A lone aspartate, the only acidic residue in the site, sits on a loop beside a helical patch of leucine, isoleucine and polar side chains. This was the surface that a 67-residue minibinder was modelled against, on a STAS domain-containing protein from Streptomyces. All structures and binding outcomes here were predicted from modelled interfaces, and none was measured.

Target sequence: MSERTERSHRPDRETESTPDVDIVGRAAVVRPVGEIDIDTAPSLSRALAHALTFVATSRADRVVADCTRVTFCDSSGLNALLAARLRAVEAGTTIHLTNPAPQLQRLLQITGAATLFPRQDPT

Starting binder: SNLNLDVEFLKEFVRALFEIDEKEEKEFVEKNKKRVKKHLFIFLTGLGVSEEEAKEKIEEFIEEVLQ

Here is the predicted structure of the unmutated complex.
């Protein structure tokens, strides 16, 4: 569409990534690494809550938990995902998952939660 | 949620969580009883099950698996 300098002065950038949330197009992406357990689940919870604020302020359309580098997810990690999804639904959105490890996918299937987390970017 | 949290569900959950099969379950639970109970407690209470009910379900699971 345009043309001339749109927003040529963007020193503060409309929607920029933060240390815990990567903005990719209209997605607010959280990228946990390693094991999600009792020590690390609080960080995942905070990052997902932060990502939801980008949707709440219309700076993103969806939240994605990119699990490509997650090697293990225990009960604390599963509960963090479920709690974040509940908050997302209350805000009119959901949490999408990409690349859940086979262990996490099996946990989601057994708990009946697999359909609660759409896979890949929604289009 | 409308999960049936019976012993068969808990067996499947433990197998998936620890990446063990049915044949390994008894030995794993014997050797890791405290760890297994801890994870089941965290999961059940995270779903809103009371602590007392979670403990009861966990003891039923342990009794069944270790018969």
């Amino acid at each position: 569409m345009s043309e001339r300098t749109e927003r040529s002065h963007r020193p503060d950038r409309e929607t920029e990534s933060t240390p815990d949330v990567d903005i990719v197009g209209r997605a607010a992406v959280v990228r946990p690494v390693g094991e999600i357990d009792i020590d690390t689940a609080p960080s995942l919870s905070r990052a997902l809550a932060h990502a939801l604020t980008f949707v709440a302020t219309s700076r993103a359309d969806r939240v994605v938990a990119d699990c490509t580098r997650v090697t293990f997810c225990d009960s604390s990690g599963l509960n963090a995902l479920l709690a974040a999804r509940l908050r997302a639904v209350e805000a009119g959105t959901t949490i999408h998952l990409t690349n859940p490890a086979p262990q996490l996918q099996r946990l989601l299937q057994i708990t009946g939660a697999a359909t609660l987390f759409p896979r890949q970017d929604p289009t | 949620s409308n999960l049936n949290l019976d012993v068969e569900f808990l067996k499947e959950f433990v197998r998936a969580l620890f990446e063990i099969d049915e044949k390994e379950e008894k030995e794993f639970v014997e050797k890791n009883k405290k760890r297994v109970k801890k994870h089941l407690f965290i999961f059940l209470t995270g779903l809103g099950v009371s602590e007392e009910e979670a403990k009861e379900k966990i003891e039923e699971f342990i009794e069944e698996v270790l018969q």

In the starting model, the binder's L3 and its helix 1 residues F9, E12, F13, A16 and L17 covered the target's R106, L107, I110 and T111, with L17 also reaching the aspartate, D74. From binder helix 2, H39, I42 and F43 met the target stretch from D74 to N79. Each variant was compared with the working design, meaning the best one up to that point.

For the A16→S variant, predicted affinity declined sharply. The alanine in helix 1 had rested against target R106, and with serine the binder could no longer be placed reliably. That left no contacts to interpret, though serine's greater polarity and weaker helix preference are plausible causes.

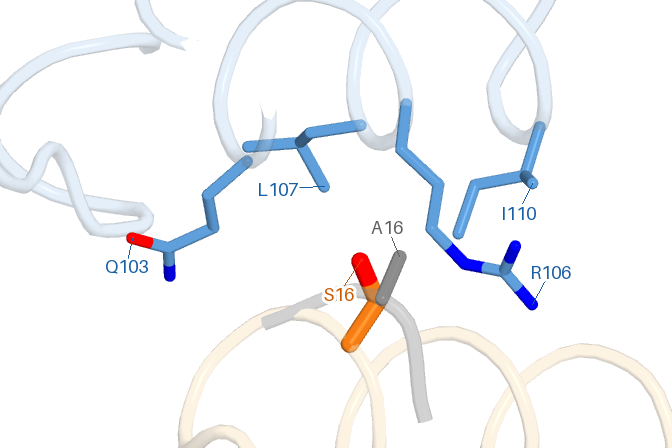
A16→S near target Q103, R106, L107 and I110, with the old side chain gray, the new one orange and target residues blue. Dashes in these pictures mark polar contacts in a single prediction; the text follows the consensus of the predictions, so the two can differ.

L17→K modified the next position in helix 1, and computed affinity fell steeply. Leucine had lain against target D74 and L107, with its backbone hydrogen bonded to Q103. Lysine might look like a partner for D74, but no trustworthy binding arrangement emerged. Burying a charge beside L107 probably cost too much.

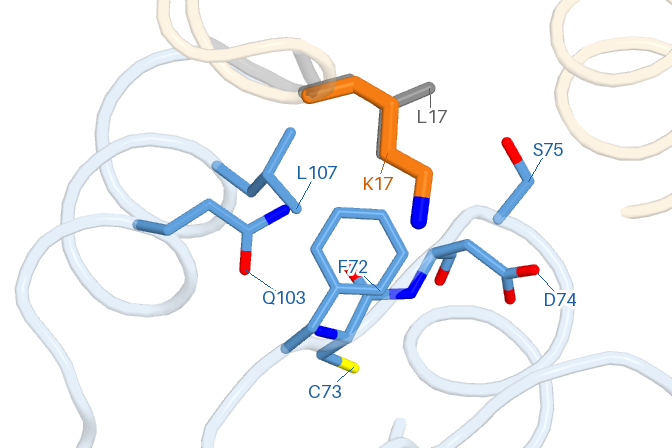
L17→K laid onto the earlier design's pose, with target F72, D74, Q103 and L107.

For predicted binding, L47→Q was highly beneficial. This helix 2 leucine had made no consistent contact, whereas glutamine formed a hydrogen bond to target N79. Both side chains end in amides that can donate and accept hydrogen bonds, which likely made them a good match. The mutation was carried forward.

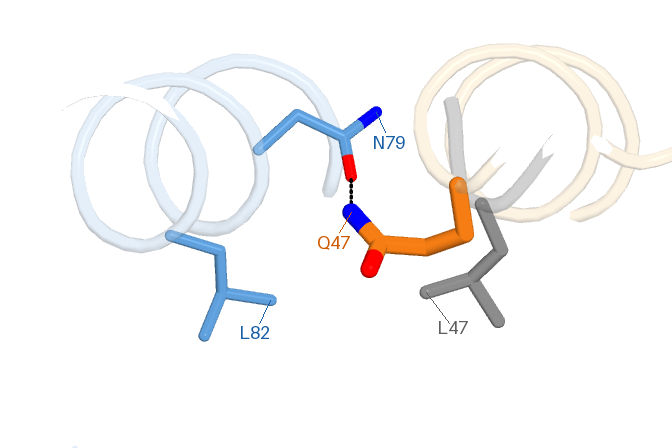
L47→Q with target N79 and L82.

Introducing Q47→M into the new working design greatly lowered its modelled affinity. The hydrogen bond to target N79 disappeared, and methionine only grazed L82. Since methionine has a similar reach and leucine had also fared poorly, glutamine's polar tip seemed to be what mattered.

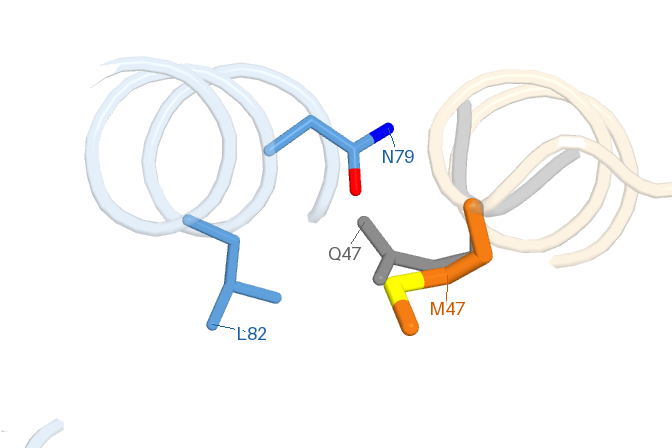
Q47→M with target N79 and L82.

My read on the prediction for H39→N was a probable gain in affinity. Histidine in helix 2 had leaned on target D74 while its backbone bonded to S75. Asparagine gave up D74, kept the backbone bond, and settled against S75, hydrogen bonding to both its side chain and its backbone. That close polar fit apparently outweighed the packing lost by binder E12, F13 and A16. N39 joined Q47 in the working design.

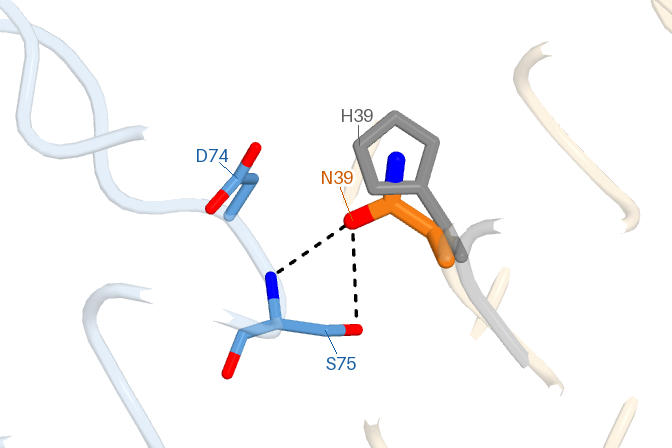
H39→N with target D74 and S75.

For the L17→Y variant, expected affinity dropped a long way. Tyrosine retained leucine's contacts with target F72, D74, L107 and Q103 and also reached S75. Some helix 1 packing returned, but binder F13 lost target T111, and binder N39 lost its side-chain hydrogen bonds to S75. The larger ring may have crowded that polar arrangement.

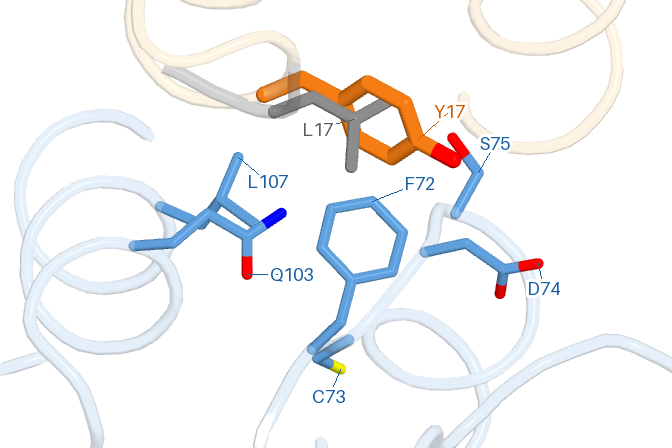
L17→Y with target F72, D74, S75, Q103 and L107.

With L66→F, the binder was modified in helix 3, and its predicted affinity held steady. Neither leucine nor phenylalanine made lasting contact with the target, so the ring presumably had nothing to work with. L66 stayed.

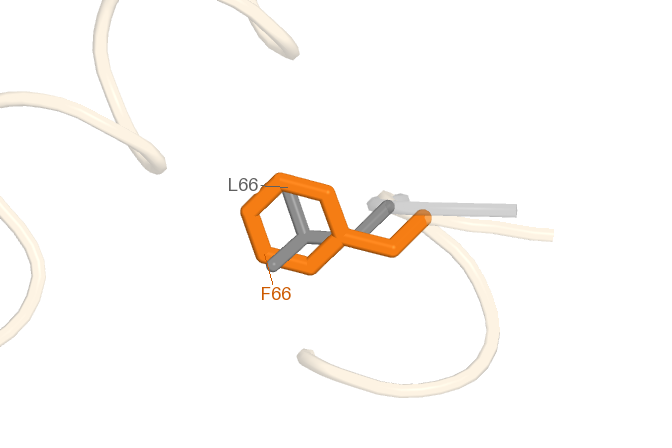
L66→F, with no target residue close enough to draw.

For modelled binding, I62→L was inconsequential. It exchanged one branched hydrophobic side chain for another in helix 3, and neither engaged the target.

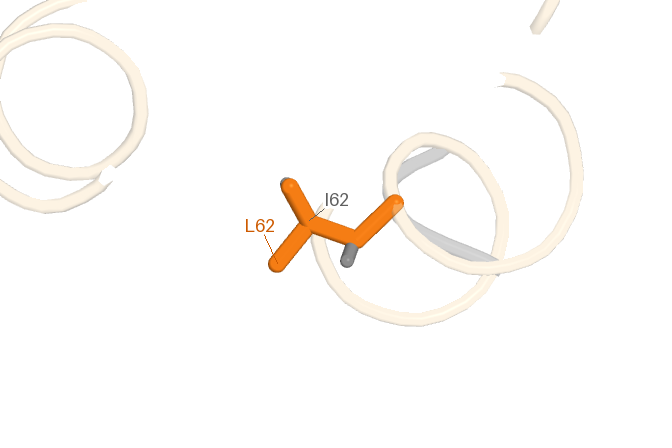
I62→L, with no target residue within drawing range.

Introducing L17→V kept computed affinity about level. Valine preserved the packing against target F72, D74 and L107 and the backbone bond to Q103. Binder N39 lost its packing against S75 but kept its hydrogen bonds. Set beside lysine and tyrosine, this suggested that position 17 suited a modestly sized aliphatic group. The working design retained leucine.

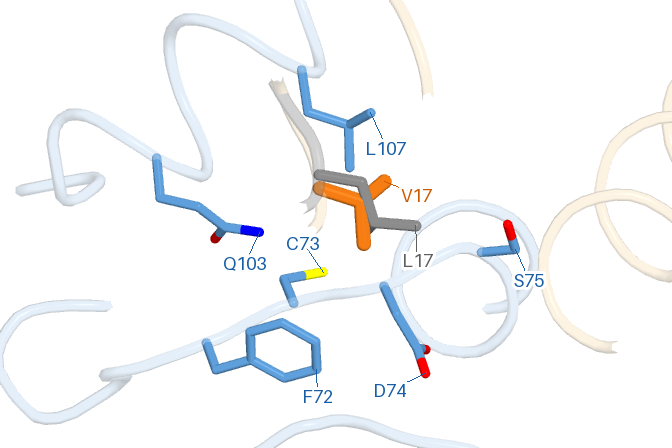
L17→V with target F72, D74, Q103 and L107.

I read E12→Q as probably making no real difference to predicted affinity. Glutamate and glutamine at this helix 1 position both only brushed target I110, so the negative charge appeared dispensable.

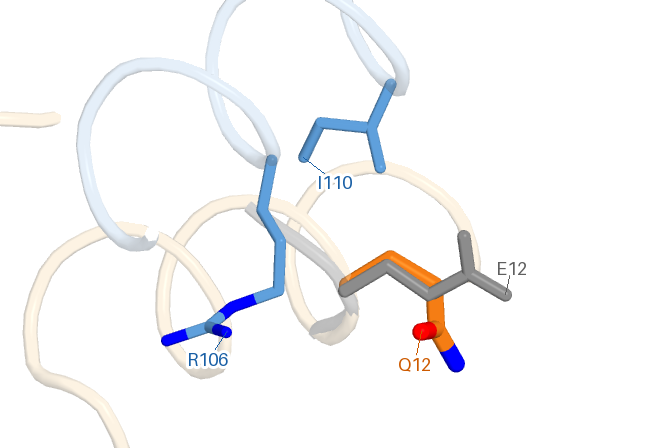
E12→Q with target R106 and I110.

For the F43→Q variant, modelled affinity declined severely. The helix 2 phenylalanine had pressed against target L78 and T111, while glutamine merely skimmed those residues and S75. Binder F9 picked up target I110, but L3 and F13 lost packing, and the backbone of binder I42 lost its bond to target N79. The ring likely served as a hydrophobic anchor that also kept nearby contacts in register.

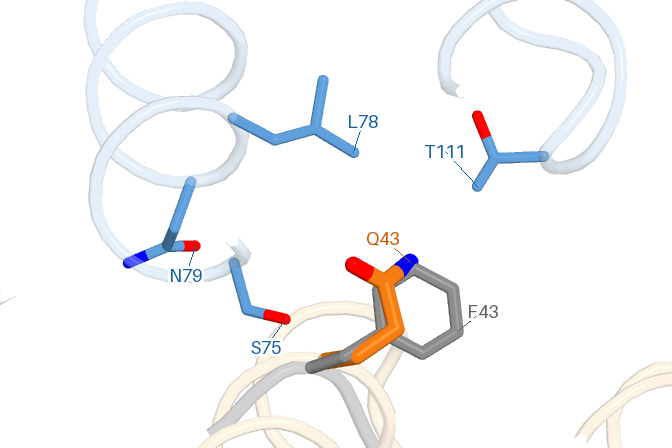
F43→Q with target S75, L78, N79 and T111.

F61→Y added a hydroxyl to a ring in helix 3, and expected affinity stayed much the same. The position had no persistent target contact before or after.

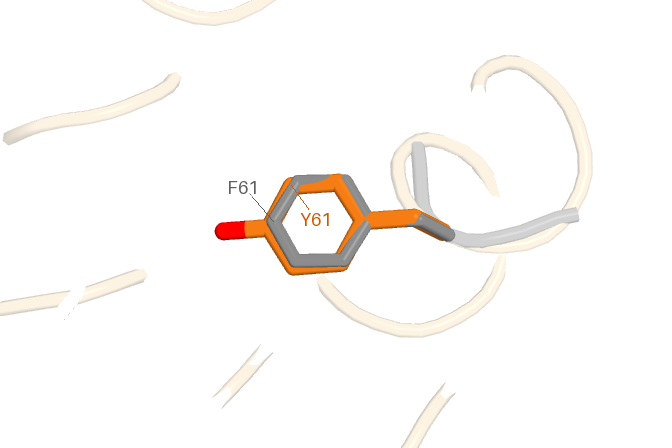
F61→Y, with no target residue near enough to show.

As far as predicted binding went, D21→T mattered little. It removed a negative charge from a binder loop, where neither aspartate nor threonine held on to the target.

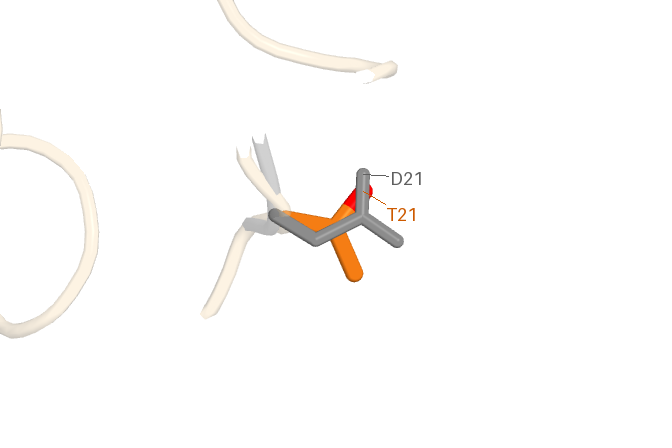
D21→T, with no target residue close enough to appear.

Introducing N39→A lowered computed affinity substantially. Only the backbone bond to target S75 survived at this position, since a methyl group cannot replace an amide's hydrogen bonds. Binder F13 regained target L78, and the bond from binder Q47 to target N79, no longer steady in the working design, reappeared. Those gains evidently did not make up for the missing asparagine.

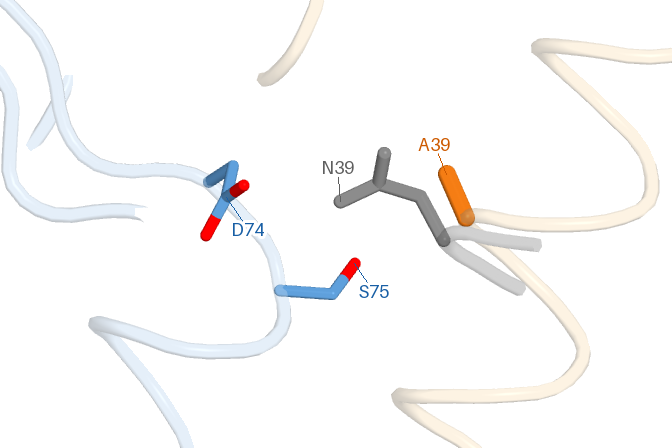
N39→A with target D74 and S75.

My read on A16→L was a probable loss of predicted affinity. Alanine had touched only target R106, and leucine extended that to L107 and I110, while binder F9 and E12 also gained I110. However, binder L17 came away from target F72, and binder I42 lost its backbone bond to N79. The extra bulk may have tilted the binder, improving one edge of the interface at the other's expense.

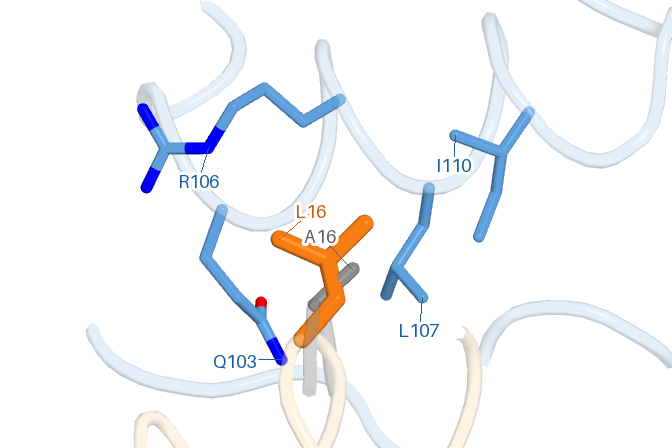
A16→L with target Q103, R106, L107 and I110.

For the N39→R variant, expected affinity declined markedly. Arginine lay against target D74 and formed a salt bridge with it, but of the S75 contacts only the backbone bond remained, and binder L17 lost target F72. As with histidine, reaching D74 seemed a poor substitute for side-chain hydrogen bonds to S75.

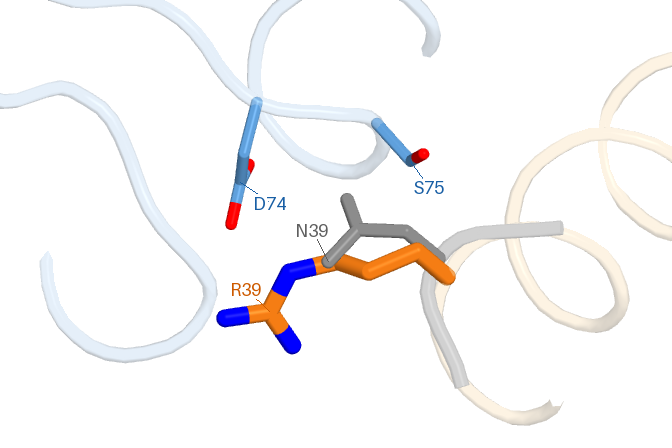
N39→R with target D74 and S75.

F43→Y modified the helix 2 ring, and computed affinity held about steady. Tyrosine sat against target L78 and T111 as phenylalanine had, while binder F13 gained L78 and binder L3 lost T111. The contrast with glutamine pointed to the ring as the useful part, with the hydroxyl simply tolerated. F43 stayed.

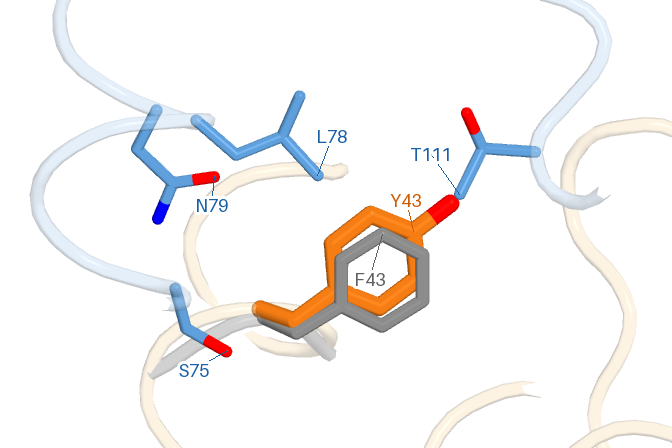
F43→Y with target S75, L78, N79 and T111.

For predicted binding, E19→R was of little consequence. Arginine in this binder loop kept glutamate's contact with target Q103 and added a hydrogen bond to the backbone of T71. Binder E12 gained a salt bridge to target R106 and binder F13 gained L78, while binder L17 lost F72. The contacts alone did not explain why those additions brought no benefit, and the mutation was not kept.

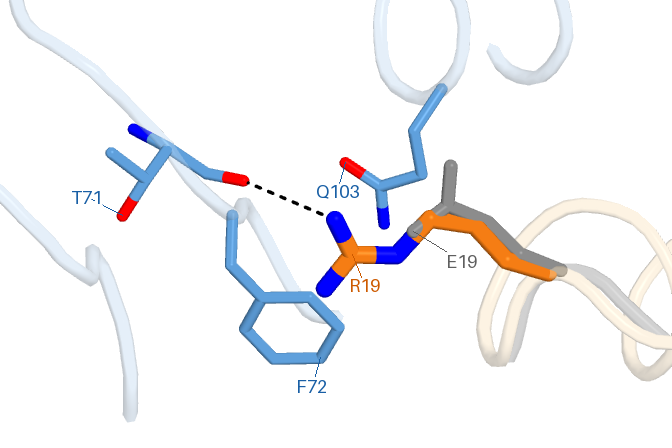
E19→R with target T71, F72 and Q103.

The best design overall was H39→N + L47→Q, which had a confidently modelled interface and was predicted to bind far better than the starting binder.

Final sequence: SNLNLDVEFLKEFVRALFEIDEKEEKEFVEKNKKRVKKNLFIFLTGQGVSEEEAKEKIEEFIEEVLQ

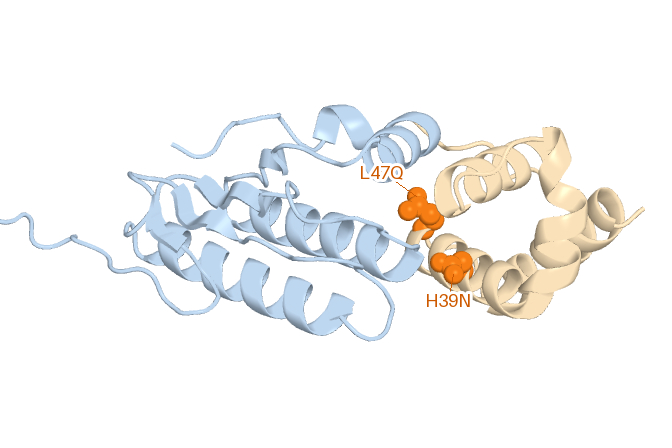
The whole final complex, with the target pale blue, the binder pale orange and the side chains from H39→N + L47→Q as orange spheres.

For this target, the predictions favored a hydrophobic core with well-fitted polar groups beside it. Binder L3, F9, F13, L17 and F43 together covered target F72, L78, L107, I110 and T111. Position 43 did best with an aromatic ring, position 17 with leucine or valine, and position 16, against target R106, with a small nonpolar alanine. Backbone hydrogen bonds from binder positions 17, 39 and 42 reached target Q103, S75 and N79, respectively.

On the polar side, the models preferred asparagine at 39, bonded to target S75, and glutamine at 47, near target N79, although the latter's hydrogen bond was not steady in the final design. They disfavored serine or leucine at 16, lysine or tyrosine at 17, glutamine at 43, leucine or methionine at 47, and trading the S75 bonds at 39 for a salt bridge to D74. The mutations tried at 12, 19 and 21 and in helix 3 left predicted binding about where it was.